The target is the protein component of ribonuclease P from Bacteroidota.

Target sequence: MVKKLTLGKEERLKSRKLIDQLFKEGRSFTVFPFRVYYLFPPAQAPRSNHALLQFGVGVSTRNFKHAVDRNRVKRLIREAYRLQKTPFQELVQSRRSPVAVFVIYTGKELPTYAVVSEKIAVILKRLIKTADEIPPSVA

Starting nanobody, numbered sequentially along the chain: QVQLQESGGGLVQPGGSLRLSCAASGDISNFLLMGWYRQSPGKQRELVATILDDGYTLHVYSVKGRFTISRENAKNAWYLQMNSLKPEDTGVYYCHAQSKGARESWGQGTQVTVSS

The two are predicted to dock like this:
Amino acid sequence: MVKKLTLGKEERLKSRKLIDQLFKEGRSFTVFPFRVYYLFPPAQAPRSNHALLQFGVGVSTRNFKHAVDRNRVKRLIREAYRLQKTPFQELVQSRRSPVAVFVIYTGKELPTYAVVSEKIAVILKRLIKTADEIPPSVA
Amino acid sequence: QVQLQESGGGLVQPGGSLRLSCAASGDISNFLLMGWYRQSPGKQRELVATILDDGYTLHVYSVKGRFTISRENAKNAWYLQMNSLKPEDTGVYYCHAQSKGARESWGQGTQVTVSS
Repeated sequence: MVKKLTLGKEERLKSRKLIDQLFKEGRSFTVFPFRVYYLFPPAQAPRSNHALLQFGVGVSTRNFKHAVDRNRVKRLIREAYRLQKTPFQELVQSRRSPVAVFVIYTGKELPTYAVVSEKIAVILKRLIKTADEIPPSVA
Repeated sequence: QVQLQESGGGLVQPGGSLRLSCAASGDISNFLLMGWYRQSPGKQRELVATILDDGYTLHVYSVKGRFTISRENAKNAWYLQMNSLKPEDTGVYYCHAQSKGARESWGQGTQVTVSS
């Protein structure tokens, strides 16, 4: 049985408190034209309300003044993530180690889906390696 | 679109070994990652092991030290060596690949049964 590639509400990073913590305490790297922030917070998130892997998307308002363009870029990023997240999501679930990821598009032009898809794949590969290097939270 | 076919499943006693093979219908040199998943009865499919395009291997902790993923690019294939098999390893094993263009490919699955 093939698992459907969905991006549910609980997988979306929405908590202002967690987003603020991610930018304050999280780590980051660049995969041009993306800036990626991530944080492995303590396992204290409410079990009924949140997935272990939460993913958020931002687009620079400096480079994109119109909301329609920003939303178009966000949709491309979410689609690429939705289609490629499964290996990373399964690793996070098997380790039972929550993680928050926020990906910001910093380019000045509307990207193609091909470019977004390729760069999201590179981002996820790096996150997989990073998560694998951290011991699981259970001793 | 690349097609994947698993082989090497079967019935084995606890403590036994099996070697799963995944054959791809095309060149795997452009794959970002290749891996193995399994689905036990009544459970969701779960990751078992992954090998990335640069050779980095990852195994979930429940199989670490017992299972080893490997690949042979020249044969368009990758493998899962399963040693010290336990009844909880029983399930359908699927090979999986993701190309750099973000297309996923899945095999049809091969049954592994660990039973005395």

All structures here are predictions, and every effect on binding is computed from them rather than measured.

What does Y56P/T57I do in the binder's CDR2? Tyr56 lies against the target's Lys129 and Asp132, hydrogen bonding to the latter, while Thr57 only grazes Asp132. The mutant is predicted to bind far worse, so the starting design remains the baseline. No reliable binding pose emerges. Proline removes the aromatic ring and hydroxyl and constrains the backbone, a plausible cause, though T57I may contribute.

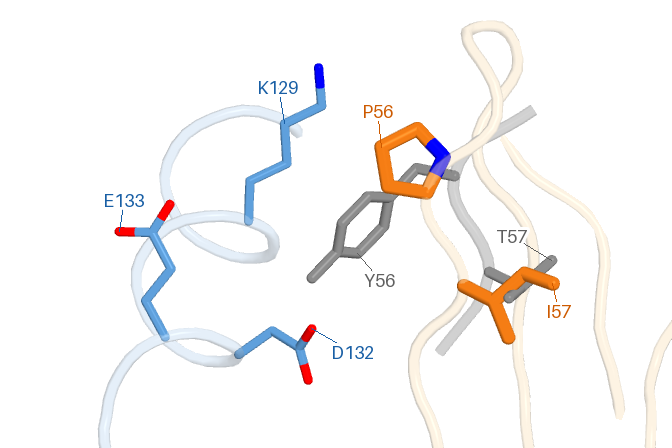
Y56P/T57I near the target's Lys129, Asp132 and Glu133, with old side chains gray, new ones orange and target residues blue. Throughout, dashed lines are the polar contacts of just the one model drawn; only those that persist from model to model count as bonds in the text.

How does L32M/D54Y fare? Leu32 in CDR1 rests on the target's Ala121 and Lys125, and Asp54 in CDR2 forms a salt bridge with Lys129. Predicted binding is greatly reduced, and the pair is dropped. The model cannot place this mutant with confidence. Losing the negative charge opposite Lys129 is a likely reason, but the two changes cannot be separated.

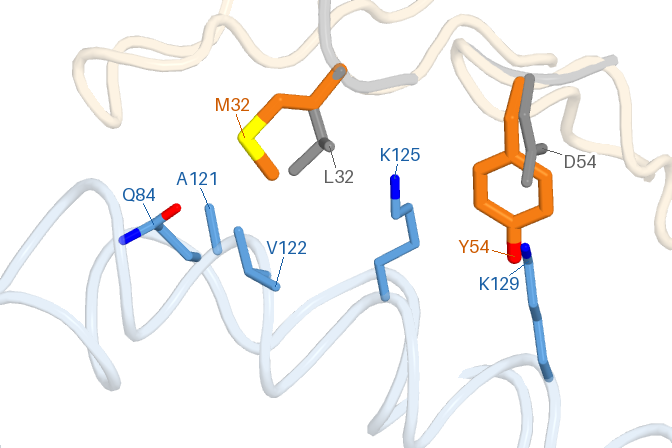
L32M/D54Y laid onto the earlier pose, near the target's Ala121, Lys125 and Lys129.

What happens with A102G/E104L in CDR3? Ala102 has no consistent contact, and Glu104 brushes the target's Leu5 and Leu83. This mutant comes out ahead in the prediction and becomes the baseline. Gly102 lightly touches Gln84 and Ser117, and Leu104 grazes Leu83. The binder also gains hydrogen bonds from Gln98 to Gln84 and from the Gly101 backbone to Ser117, while its Tyr61 meets Arg95. Glycine may let the loop settle closer, and leucine may suit the uncharged surface better than glutamate.

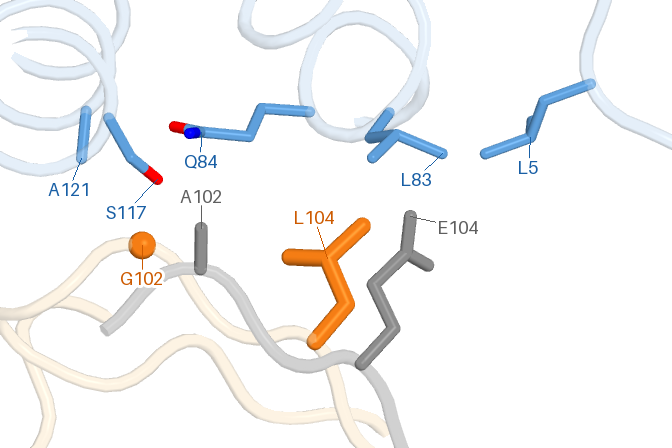
A102G/E104L with the target's Leu5, Leu83, Gln84 and Ser117.

What about G101D next door? The binder's Gly101 holds the target's Ser117 through a backbone hydrogen bond. The change is computed to be favorable and is carried forward. Asp101 keeps that bond, and the binder's Leu32 gains packing against Val122 and Lys125. The aspartate side chain makes no clear contact, so the benefit may be indirect, perhaps from a less flexible loop.

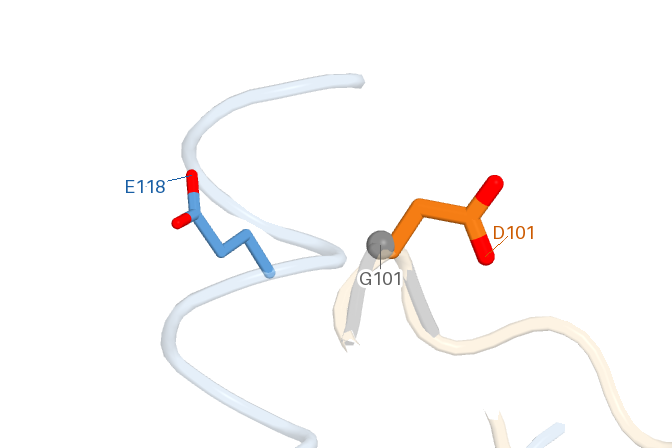
G101D beside the target's Glu118.

How does L58I/Q98T compare? Leu58 in CDR2 sits on the target's Leu91 and Asp132, and Gln98 in CDR3 hydrogen bonds to Gln84. The mutant ranks higher in the prediction and is the new baseline. Ile58 adds Ile128 to its partners, while Thr98 only skims Pro87 and Ala121. The binder's Leu33, Leu47 and Leu104 gain packing on Pro87, Glu90 and Gln84, respectively, though its His59 loses a backbone hydrogen bond to Arg95. Closer packing may outweigh the lost bonds, but neither change can be credited alone.

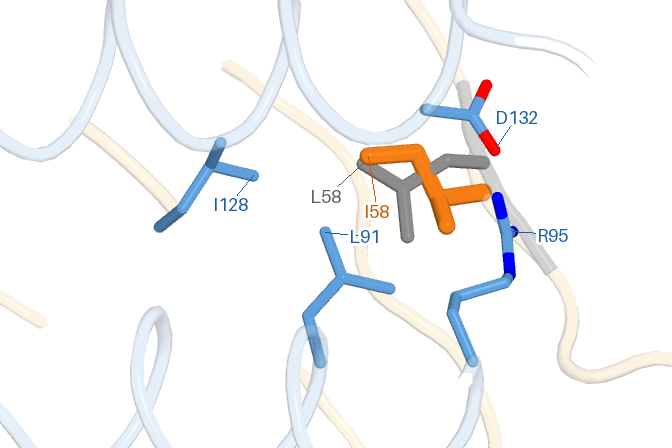
L58I among the target's Leu91, Arg95, Ile128 and Asp132.

What is the effect of L104Q? The binder's Leu104 leans on the target's Gln84. Predicted binding is essentially unchanged, and the baseline keeps leucine. Glutamine makes the same contact, suggesting that a neutral polar side chain serves as well as a hydrophobic one here.

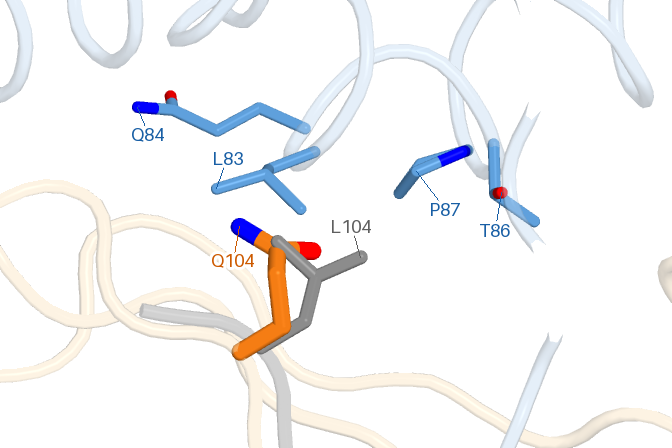
L104Q near the target's Leu83, Gln84, Thr86 and Pro87.

Where does T98L/S99D land? In CDR3, Thr98 has slight contact with the target's Pro87 and Ala121, and Ser99 with Ala121. The mutant comes out behind in the prediction and is set aside. Leu98 presses on Gln84 and Ala121, while Asp99 still just grazes Ala121. The target's Pro87 gains the binder's Leu104 as a partner but loses His96. Extra bulk or a charge without a partner could be responsible; the contacts do not settle it.

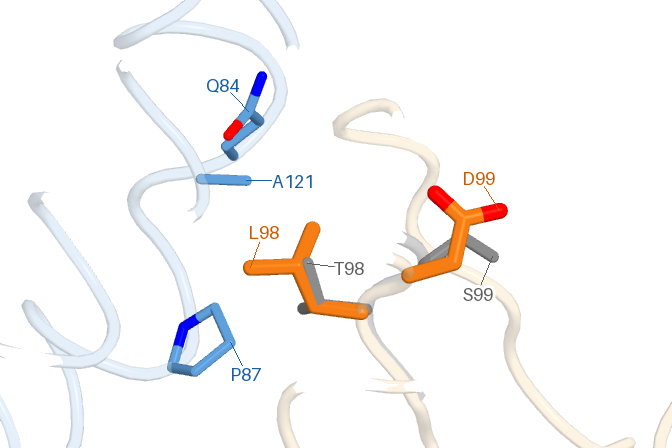
T98L/S99D with the target's Gln84, Pro87 and Ala121.

What follows from reversing a charge with D101K? The binder's Asp101 bonds to the target's Ser117 through its backbone. The mutant ranks about level in the prediction, so aspartate stays. Lys101 keeps the bond, and charge seems to matter little here, even with the target's Glu118 nearby.

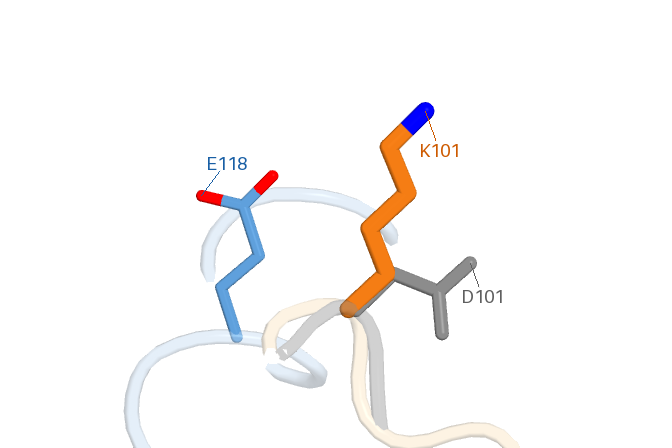
D101K beside the target's Glu118.

What does G102T do to CDR3? Gly102 lies in light contact with the target's Gln84, Ser117 and Ala121. The change is computed to be strongly unfavorable and is not kept. Thr102 packs against Gln84, but the binder's Asp101 loses its bond to Ser117, and its Leu32 leaves Val122 and Lys125. A branched side chain probably crowds this spot or disrupts a turn that glycine allows.

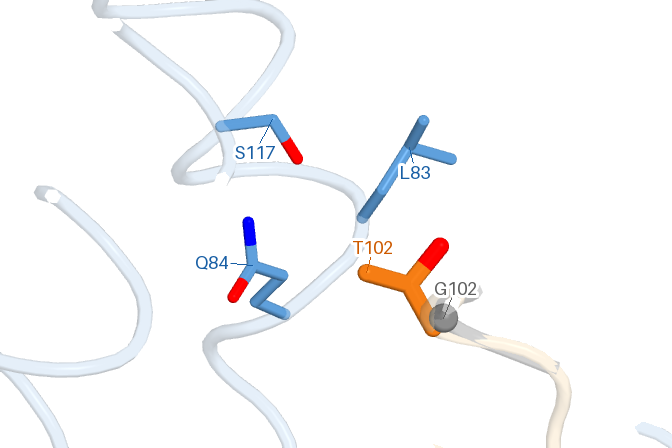
G102T near the target's Leu83, Gln84 and Ser117, with the old binder laid onto the new pose.

And L104E, which restores the starting residue? The binder's Leu104 rests against the target's Gln84. This mutant is predicted to bind much worse, so leucine remains. Glu104 only brushes Leu83, Gln84 and Pro87. The binder's Trp106 loses Thr86, although its Leu33 gains Ile128. Since the similarly sized glutamine is tolerated, the likely problem is a negative charge against an uncharged patch.

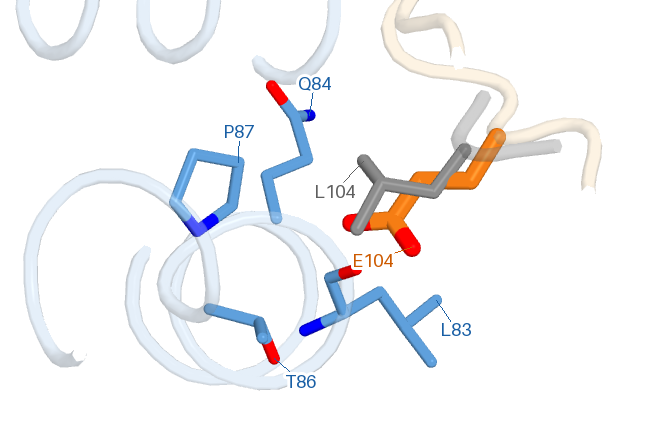
L104E near the target's Leu83, Gln84, Thr86 and Pro87.

How is the bulkier D101W received? The binder's Asp101 again offers just its backbone bond to the target's Ser117. Predicted binding hardly moves, and the baseline stands. Trp101 preserves the bond. With aspartate, lysine and tryptophan all comparable, this side chain probably points away from the interface.

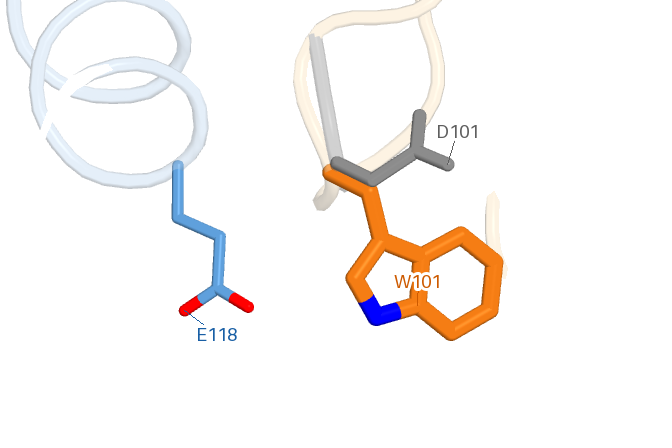
D101W beside the target's Glu118.

What comes of two tyrosines in CDR3, T98Y/G102Y? Thr98 skims the target's Pro87 and Ala121, and Gly102 skims Gln84, Ser117 and Ala121. The mutant ranks far lower in the prediction and is discarded. Tyr98 hydrogen bonds to the Leu83 backbone and lies on Thr86 and Pro87, while Tyr102 meets Leu83 and Gln84. The pose shifts, however: the binder's Leu47 gains Ser94, but its Leu32 loses Ala121, Val122 and Lys125. The rings probably wedge the binder off that helix, echoing the loss seen with threonine at 102.

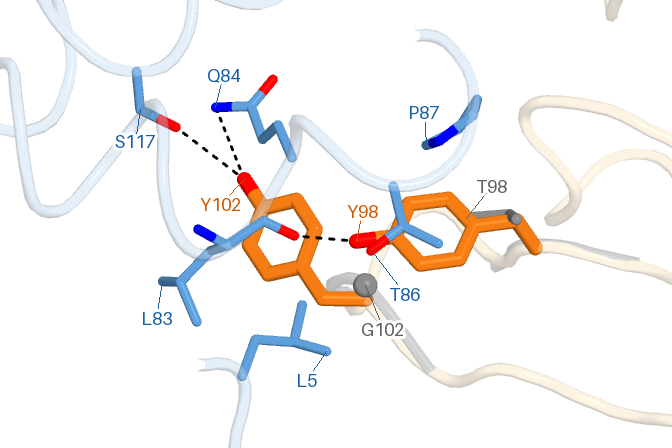
T98Y/G102Y near the target's Leu83, Gln84, Thr86 and Pro87, with the old binder laid onto the new pose.

How does L32I/I58V perform? The binder's Leu32 covers the target's Ala121, Val122 and Lys125, and its Ile58 covers Leu91, Ile128 and Asp132. Predicted binding is about the same, and neither change is adopted. Ile32 retains all three partners, Val58 gives up Ile128, and the binder's Leu104 picks up Leu83. Both sites appear to accept similar aliphatic residues, unless opposing effects cancel.

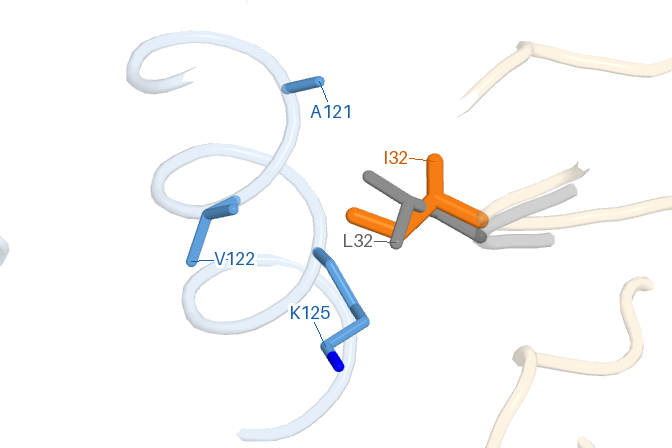
L32I against the target's Ala121, Val122 and Lys125.

What about D54F/I58V in CDR2? Asp54 pairs with the target's Lys129, and Ile58 contacts Leu91, Ile128 and Asp132. The mutant falls far behind in the prediction, leaving the baseline in place. It yields no trustworthy pose. Because Val58 is tolerated in the previous mutant, suspicion falls on D54F, which, like D54Y, trades a salt bridge for an uncharged ring.

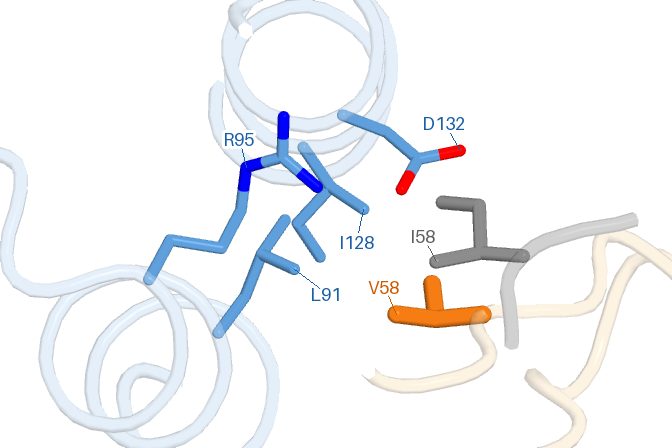
I58V among the target's Leu91, Arg95, Ile128 and Asp132.

What does L52Y/D101T bring? Leu52 in CDR2 lies along the target's Lys125 and Lys129, and Asp101 has its backbone bond to Ser117. Predicted binding is reduced, and the pair is not retained. Tyr52 holds only Lys125, and Thr101 merely grazes Tyr113. The binder shifts toward Gln84 and Thr86, pulling its Leu32 off Val122 and Lys125 and its Leu33 off Pro87. Given the tolerance at 101, the larger ring at 52 is the likelier cause, though neither change is tested alone.

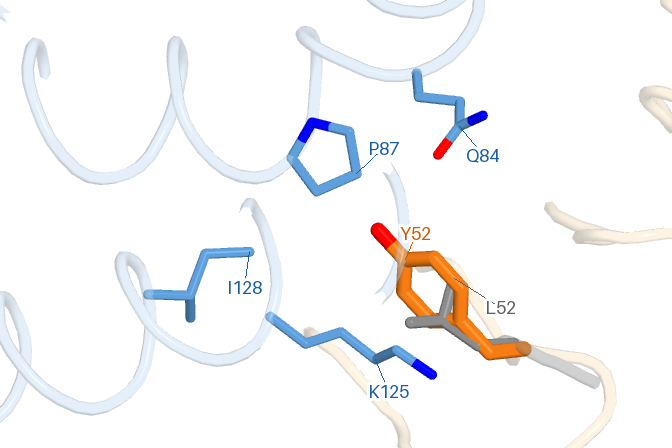
L52Y near the target's Lys125 and Ile128, with the old binder laid onto the new pose.

What is the result of L32A in CDR1? Leu32 spans the target's Ala121, Val122 and Lys125. The mutant is predicted to bind far worse and is rejected. Ala32 makes no lasting contact, and the binder's Leu104 and Trp106 also lose Gln84 and Thr86. Alanine is probably too short to fill a spot that helps seat the whole binder.

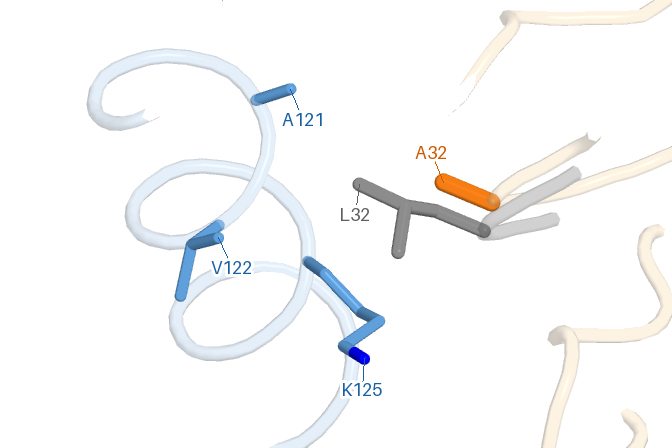
L32A opposite the target's Ala121, Val122 and Lys125.

Which design leads overall? It carries L58I/Q98T/G101D/A102G/E104L, has a confidently modelled interface, and is predicted to bind far better than the start.

Final sequence: QVQLQESGGGLVQPGGSLRLSCAASGDISNFLLMGWYRQSPGKQRELVATILDDGYTIHVYSVKGRFTISRENAKNAWYLQMNSLKPEDTGVYYCHATSKDGRLSWGQGTQVTVSS

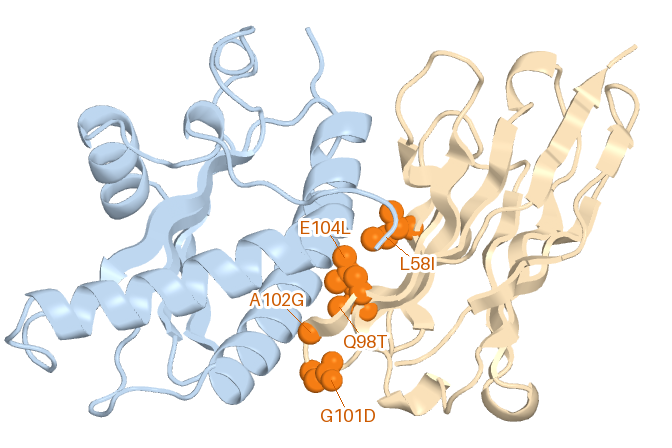
The final complex, with the target pale blue, the binder pale orange and side chains that differ from the start as orange spheres.

What, then, does this target want from a binder? The predictions favor leucine or isoleucine at binder position 32, against Ala121, Val122 and Lys125, and a branched aliphatic residue at 58, against Leu91. They favor keeping Asp54 opposite Lys129, Tyr56 on Asp132 and Leu52 along the two lysines, although these are tested only in paired changes. Asp53 also forms a salt bridge with Lys125, but is never varied.

In CDR3, the predictions favor glycine at 102, neutral leucine or glutamine at 104, and, less certainly, a small residue at 98. Position 101 binds Ser117 through its backbone and accepts very different side chains. The predictions argue against shrinking Leu32 to alanine, placing glutamate at 104, replacing Asp54 with an aromatic residue, or adding CDR3 bulk that gains local contacts while pulling Leu32 off its helix.